The target is a DUF3562 domain-containing protein from Gordonia.

Target sequence: MEDADERRQIGEVQERLIAAYADQPTQTVADAVEAAYRHFDGIRVRDFVPLLVERRANAALSGNGSGAMADSHLAPPHHDE

Starting nanobody, numbered sequentially like the target: QVQLVESGGGLVQAGGSLRLSCTASGYTGIPIIMAWYRQAPGKERELVAAIADTGRTSYADSVKGRFTISRDNTKNTVSLQMDSLKPEDTAVYYCNAVYIGLGGNPWGEFWGQGTQVTVSS

Structure prediction before any mutation:
């Protein structure tokens, strides 16, 4: 029950972030969410896992955890990252 | 190294109140989670309440409406206001803090020494 409900909540996080980062491929968002989820695998307070995952994935997608996405230059908008 | 120091435990009559406090020191960052757990004799340690650095809270069903967790990020202090105490609340209460990127794992977890709360009828 706990694992299935937690996974459902992670799915909801992913949907919110896909909407928030509509300018990025959905697989990029999914990968960021899954990486964040695995990062917190050992946390005791599981109720906070979706919150922590959303914050960490959001940071990765906004460029706080990776500069490549946030550094995009409009003159060469062809950058596939 | 991170140290957690609890205070505020003691003996109180059923229906009474206590306020626990815990301060984290030894690191300049703030914990992403601070929490209170409790362990009664012969029982497993259980989560009582937790609070994220954002202010989001979580409570065990047995304490909802009676206990309130809060934190002060400028002092790295977490508090637990315990109202309407019952004999079933008798336990050692442990402060817990979780940090990102500390302690060799993706996150580090630290515990206080515990403070005794005894609720008499």
């Amino acid at each position: 029950m706990e694992d299935a409900d937690e996974r459902r909540q992670i799915g909801e996080v992913q949907e919110r972030l896909i909407a928030a980062y509509a300018d990025q491929p959905t697989q990029t968002v999914a990968d960021a969410v899954e990486a964040a989820y695995r990062h917190f695998d050992g946390i005791r307070v599981r109720d906070f896992v979706p919150l922590l995952v959303e914050r960490r994935a959001n940071a990765a997608l906004s460029g706080n955890g990776s500069g490549a996405m946030a550094d995009s230059h409009l003159a060469p908008p062809h950058h596939d990252e | 190294q991170v140290q957690l120091v609890e205070s505020g435990g003691g003996l109180v009559q059923a229906g009474g109140s206590l306020r626990l406090s815990c301060t984290a020191s030894g690191y300049t960052g703030i914990p992403i989670i601070m929490a209170w757990y409790r362990q009664a004799p012969g029982k497993e340690r259980e989560l009582v309440a937790a609070i994220a650095d954002t202010g989001r809270t979580s409570y065990a069903d047995s304490v909802k409406g009676r206990f309130t967790i809060s934190r002060d990020n400028t002092k790295n202090t977490v508090s637990l206001q315990m109202d309407s105490l019952k004999p079933e609340d008798t336990a050692v209460y442990y402060c817990n803090a979780v940090y990102i990127g500390l302690g060799g794992n993706p996150w580090g977890e630290f515990w206080g020494q515990g403070t005794q709360v005894t609720v008499s009828s």

All structures and binding effects described here are computed predictions rather than measurements.

If you make S58I in this binder, predicted binding to the target stays about the same. In CDR2, the binder's S58 hydrogen bonds to target D47 and rests against target F48. Isoleucine has no hydroxyl to make that bond, but it packs against both residues, which may offset the loss. The starting sequence remains the working design.

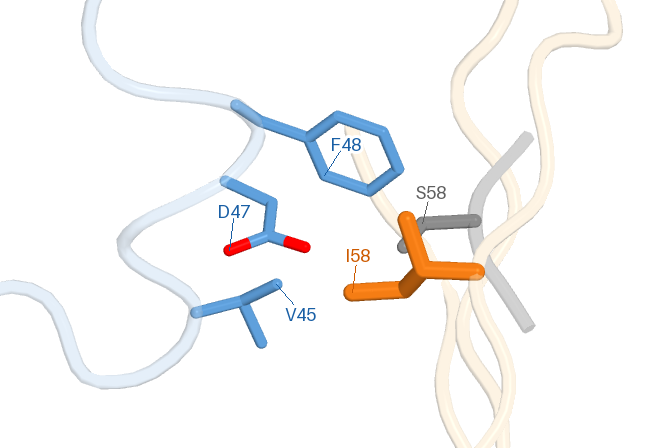
S58I is shown near target V45, D47 and F48, with the old side chain in gray, the new one in orange and the target's residues in blue. These views use one predicted model apiece and draw its polar contacts as dashes; the text follows the consensus of the predictions, so the two can differ.

The thing to know about D53R is that it weakens the predicted interaction with the target. The binder's D53, also in CDR2, forms a salt bridge with target R55. The mutant cannot be placed reliably on the target, but the likely difficulty is that an attractive pair of charges has become a repulsive one. D53 is kept.

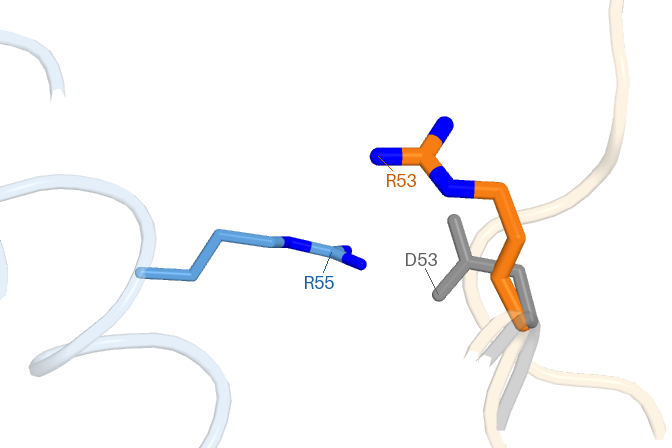
D53R is shown near target R55, with the mutant laid onto the earlier design's pose.

Owing to R56F, the modelled complex strengthens. Residue 56 of the binder, in CDR2, lies against target F48 both before and after the substitution, so the gain presumably comes from the quality of that contact. An aromatic ring is a natural partner for another ring, and it is cheaper to withdraw from water than a charged arginine. R56F enters the working design.

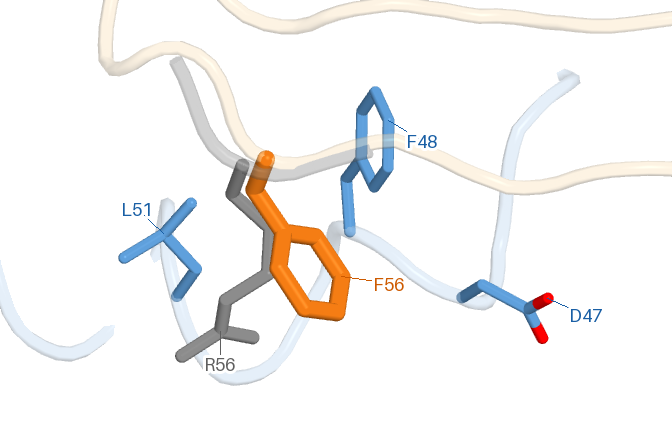
R56F is shown near target D47, F48 and L51.

I33L/P106T may render the binder, relative to the working design, far weaker at binding the target, according to the prediction. The binder's I33, in CDR1, covers the hydrophobic target residues I43, V45 and F48. Its P106, in CDR3, sits against target H39 and hydrogen bonds to it through the backbone. The mutant has no dependable pose, and this comparison cannot separate the effect of reshaping residue 33 from that of losing the rigid proline. Neither substitution is kept.

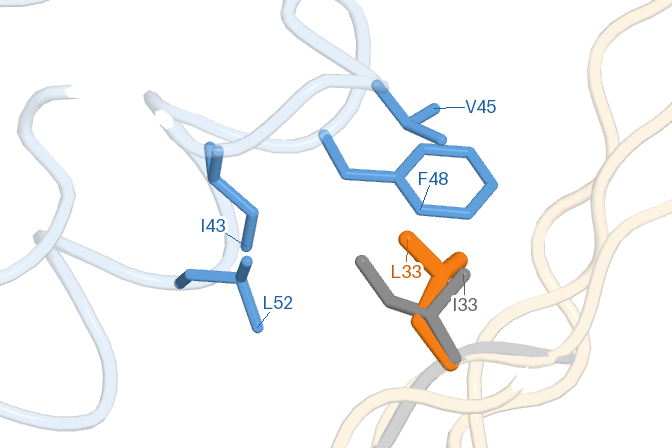
I33L is shown near target I43, V45, F48 and L52, overlaid on the earlier design's pose.

If you make W107E in this binder, predicted binding goes down. The binder's W107, in CDR3, spreads across target F40, G42 and I43 and hydrogen bonds to the backbone of target H39. Glutamate makes its own hydrogen bond to H39 but replaces none of the packing. Although binder L102 now reaches target R56, binder I33, P106 and E109 lose their packing against target V45, H39 and R44, respectively. The broad indole ring seems to support the interface around it, and W107 stays.

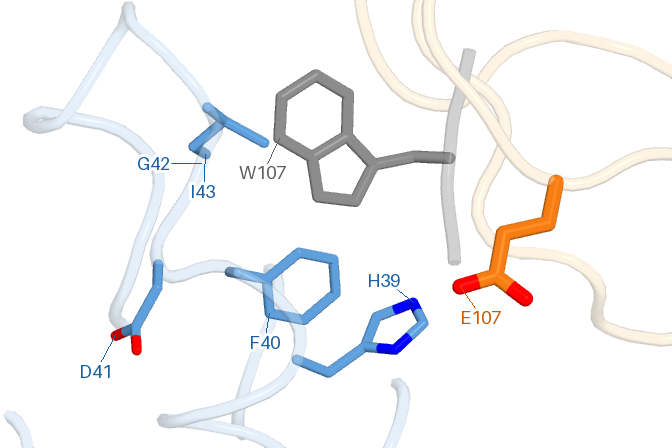
W107E is shown near target H39, F40, D41, G42 and I43.

The thing to know about I33M/F56I is that it greatly weakens the predicted interaction. In the working design, binder I33 contacts target I43, V45 and F48, and binder F56 also contacts F48. The mutant's position on the target is uncertain. Both new side chains are hydrophobic, which suggests that shape matters here as well as hydrophobicity, although either substitution or both could be responsible. The pair is discarded.

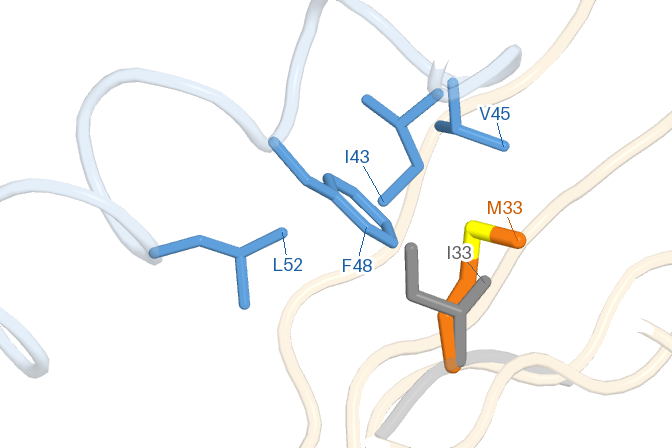
I33M is shown near target I43, V45, F48 and L52, overlaid on the earlier design's pose.

Owing to I100V, the binder has a shorter side chain in CDR3, and the modelled complex stays about as strong as before. The binder's I100 packs against target F40, whereas valine only grazes target H39 and R56. Since giving up the F40 contact costs so little, it probably contributes little from this position. The working design is unchanged.

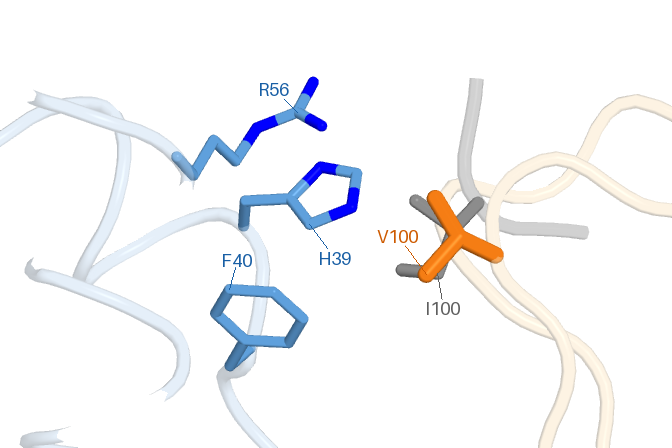
I100V is shown near target H39, F40 and R56.

A52L may render the binder more potent than the working design at binding the target, as predicted from the structure. The binder's A52, in CDR2, touches target F48. Leucine preserves that contact and extends to the target's own L52, while binder S58 gains packing against target D47. The larger side chain appears to fill available space over a hydrophobic stretch of helix. A52L is carried forward alongside R56F.

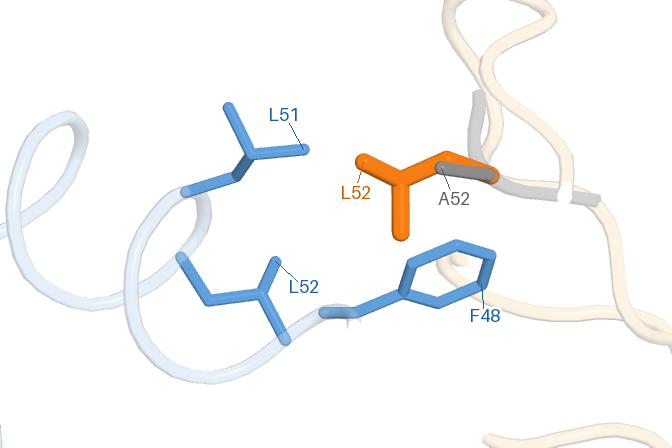
A52L is shown near target F48, L51 and L52.

If you make A50R in this binder, predicted binding falls sharply. The methyl group of binder A50, in CDR2, lies against target V45 and F48. No reliable arrangement emerges for the mutant, and a plausible reason is that a long, charged side chain finds neither room nor a suitable partner against this nonpolar surface. A50 is retained.

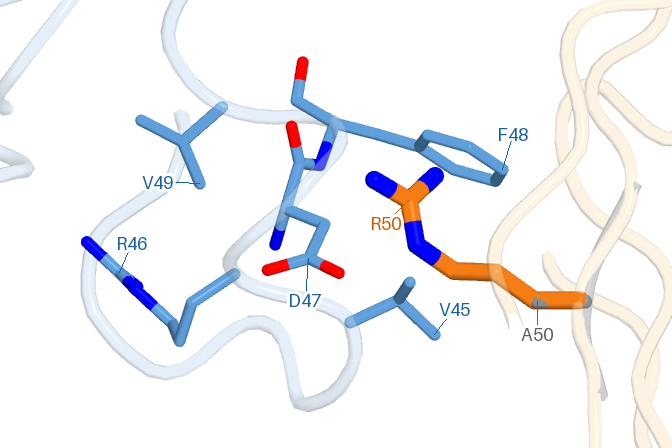
A50R is shown near target V45, R46, D47, F48 and V49, overlaid on the earlier design's pose.

The thing to know about I51Y is that it severely weakens the predicted interaction. The binder's I51 makes only glancing contact with target F48, and the mutant has no well-defined pose, so the contacts do not explain the loss. In nanobodies this residue commonly points into the domain, where a bulky tyrosine could disturb CDR2 and the neighbors that do meet the target. I51 stays.

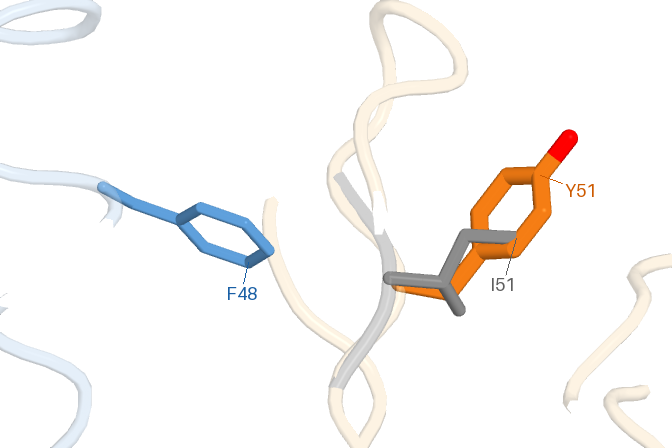
I51Y is shown near target F48, overlaid on the earlier design's pose.

Owing to D53A, the modelled complex weakens. The salt bridge from binder D53 to target R55 disappears, and alanine makes no lasting contact in its place. The binder shifts: its W107 gains a hydrogen bond to the backbone of target D41, but its L52 leaves target L52 and its S58 stops packing against target D47. Because a neutral replacement and a positive one both do worse, the salt bridge itself appears valuable. D53 is again kept.

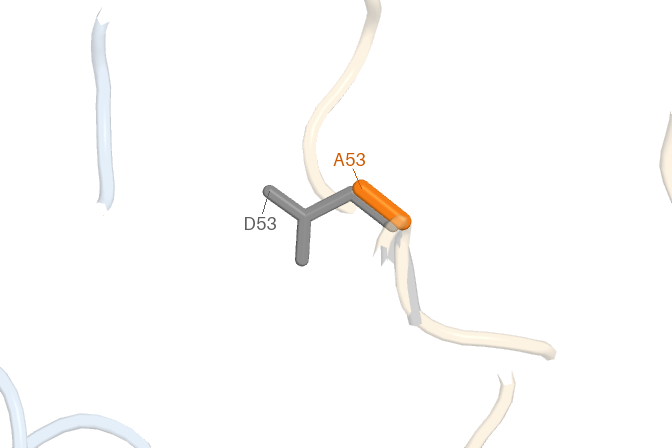
D53A is shown with the old binder laid onto the new pose and no target residue close enough to be drawn.

I100D may render the binder, relative to the working design, more potent in its predicted binding. In place of isoleucine's packing against target F40, aspartate makes a hydrogen bond to target H39 and a salt bridge with target R56. Nearby, binder V98 gains contact with target I43, binder W107 moves its hydrogen bond from the backbone of target H39 to that of D41, and binder S58 loses its packing against target D47. Valine only brushed H39 and R56, and a carboxylate seems much better matched to these polar neighbors. I100D joins the working design.

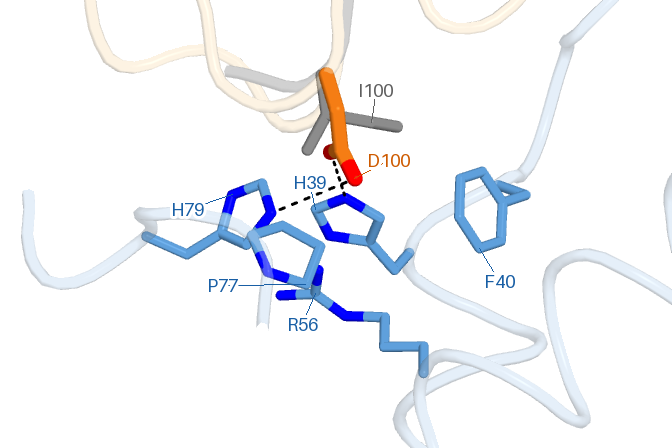
I100D is shown near target H39, F40 and R56, with the old binder laid onto the new pose.

If you make I33L alone in this binder, predicted binding drops steeply. In the working design, binder I33 rests on target V45 and F48, while the mutant cannot be positioned with confidence. Leucine has the same atoms as isoleucine but branches one carbon farther from the backbone, so the result points to a strict requirement for shape. This substitution could by itself account for the earlier I33L/P106T result, leaving the effect of P106T unknown. I33 is retained.

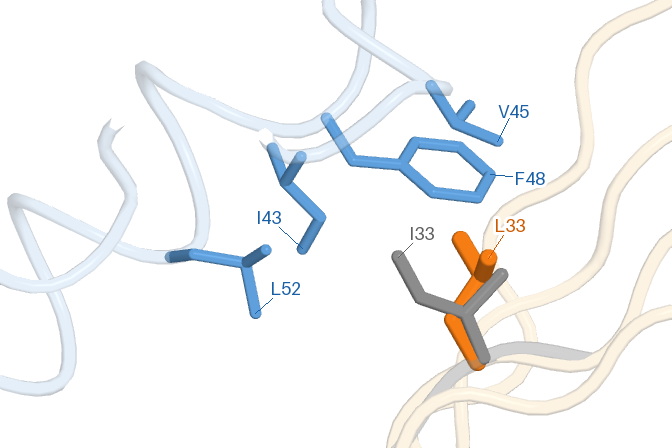
I33L is shown near target I43, V45, F48 and L52, overlaid on the earlier design's pose.

The thing to know about S58T is that it weakens the predicted interaction. Threonine keeps serine's hydrogen bond to target D47 and its contact with target F48, and adds packing against D47. The losses lie in CDR3, where binder V98 leaves target I43 and binder P106 loses both its packing and its backbone hydrogen bond with target H39. Local contacts do not explain this, nor does simple crowding, since the larger isoleucine was tolerated in the starting design. S58 stays.

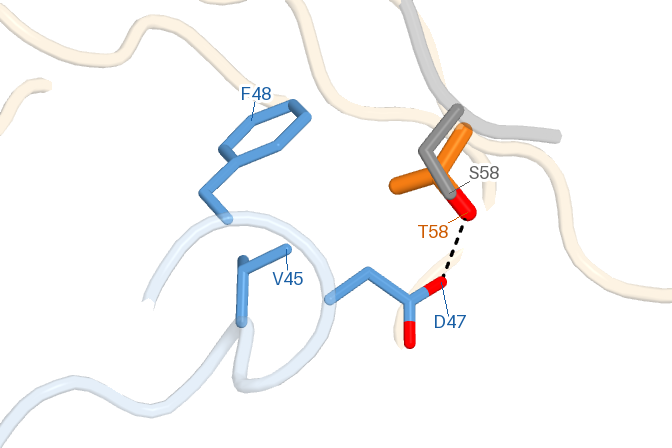
S58T is shown near target V45, D47 and F48.

Owing to A50T, the modelled complex weakens. Threonine contacts target V45 and F48 just as alanine does, and binder S58 gains packing against target D47, but binder I33 loses its contact with F48. Taken with A50R, this suggests that the site has little tolerance for added bulk or polarity, even when the new residue itself reaches the target. The working design keeps A50.

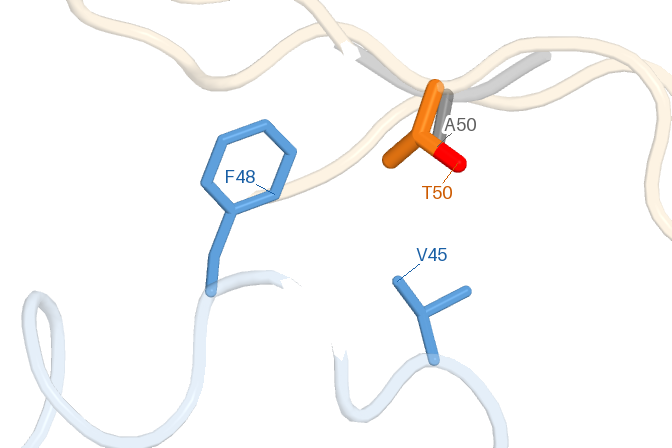
A50T is shown near target V45 and F48.

F56Y/D100R may render the binder far less potent than the working design in its predicted binding. Binder F56 now lies against target F48 and L51, whereas tyrosine keeps only L51. At binder position 100, arginine forfeits the hydrogen bond to target H39 and the salt bridge with target R56, and brings its positive charge close to target R55. Binder V98 also leaves target I43, W107 returns its hydrogen bond from the backbone of target D41 to that of H39, and S58 gains packing against target D47. Charge repulsion is a plausible contributor, but the two substitutions cannot be judged separately, and neither is kept.

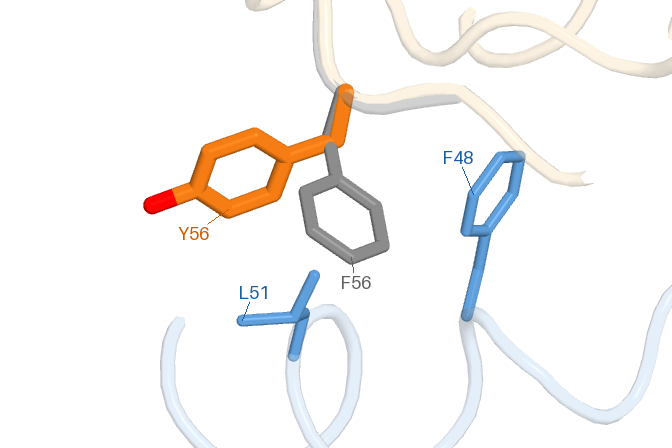
F56Y is shown near target F48 and L51, with the old binder laid onto the new pose.

If you make I30T/N105S in this binder, predicted binding goes up. Neither binder position, 30 in CDR1 or 105 in CDR3, makes a persistent contact with the target before or after substitution, so the contacts offer no explanation. An indirect effect on loop conformation is possible, and the gain cannot be assigned to either substitution alone. Both are carried forward.

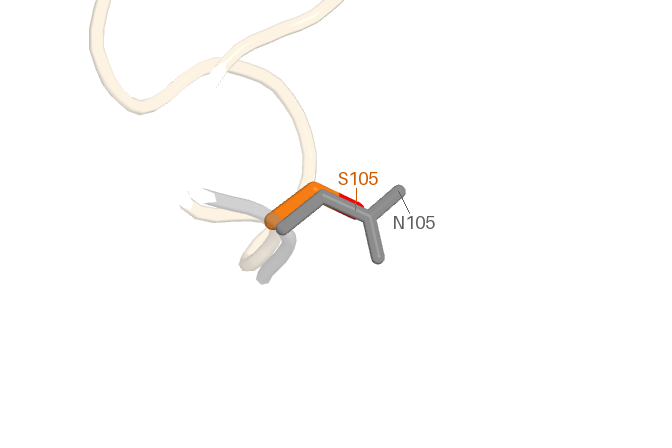
N105S is shown with no target residue close enough to be drawn.

This last mutant is the best design overall. It carries I30T/A52L/R56F/I100D/N105S, has a confidently modelled interface and is predicted to bind far better than the starting nanobody.

Final sequence: QVQLVESGGGLVQAGGSLRLSCTASGYTGTPIIMAWYRQAPGKERELVAAILDTGFTSYADSVKGRFTISRDNTKNTVSLQMDSLKPEDTAVYYCNAVYDGLGGSPWGEFWGQGTQVTVSS

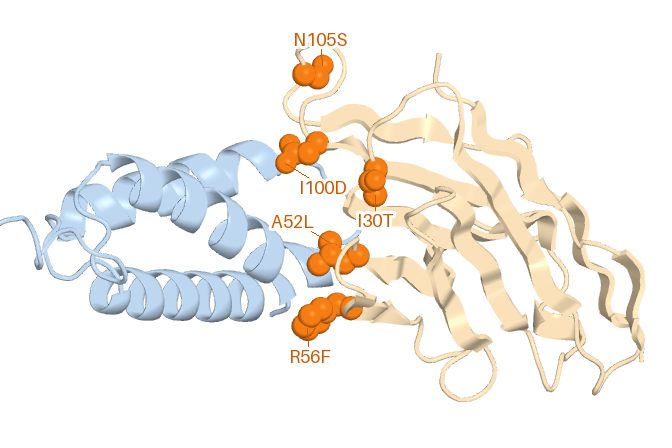
The whole final complex is shown with the target in pale blue, the binder in pale orange and the side chains that differ from the start as orange spheres.

For this target, the predictions favor closely fitted nonpolar side chains over the surface formed by its I43, V45, F48, L51 and L52. On the binder, that means isoleucine at 33 and a small alanine at 50, with a larger leucine at 52 and phenylalanine at 56, the latter resting on target L51 in the final model. Binder W107 supplies a broad ring over target F40, G42 and I43, along with hydrogen bonds to the target's backbone.

Around this surface, the predictions favor acidic residues facing the target's arginines: binder D53 with target R55, and binder D100 with target R56 and H39. Binder E109 likewise pairs with target R44, against which the framework residues Y37 and W111 also pack, although none of these was varied. Serine at binder position 58 serves as a hydrogen-bonding partner for target D47.

The changes to avoid in the binder, on these predictions, are positive charge near target R55 and R56, loss of the acid at 53, bulkier polar residues at 50, tyrosine at 51 and glutamate in place of W107. Even conservative substitutions call for care, since both leucine at 33 and threonine at 58 lower predicted binding.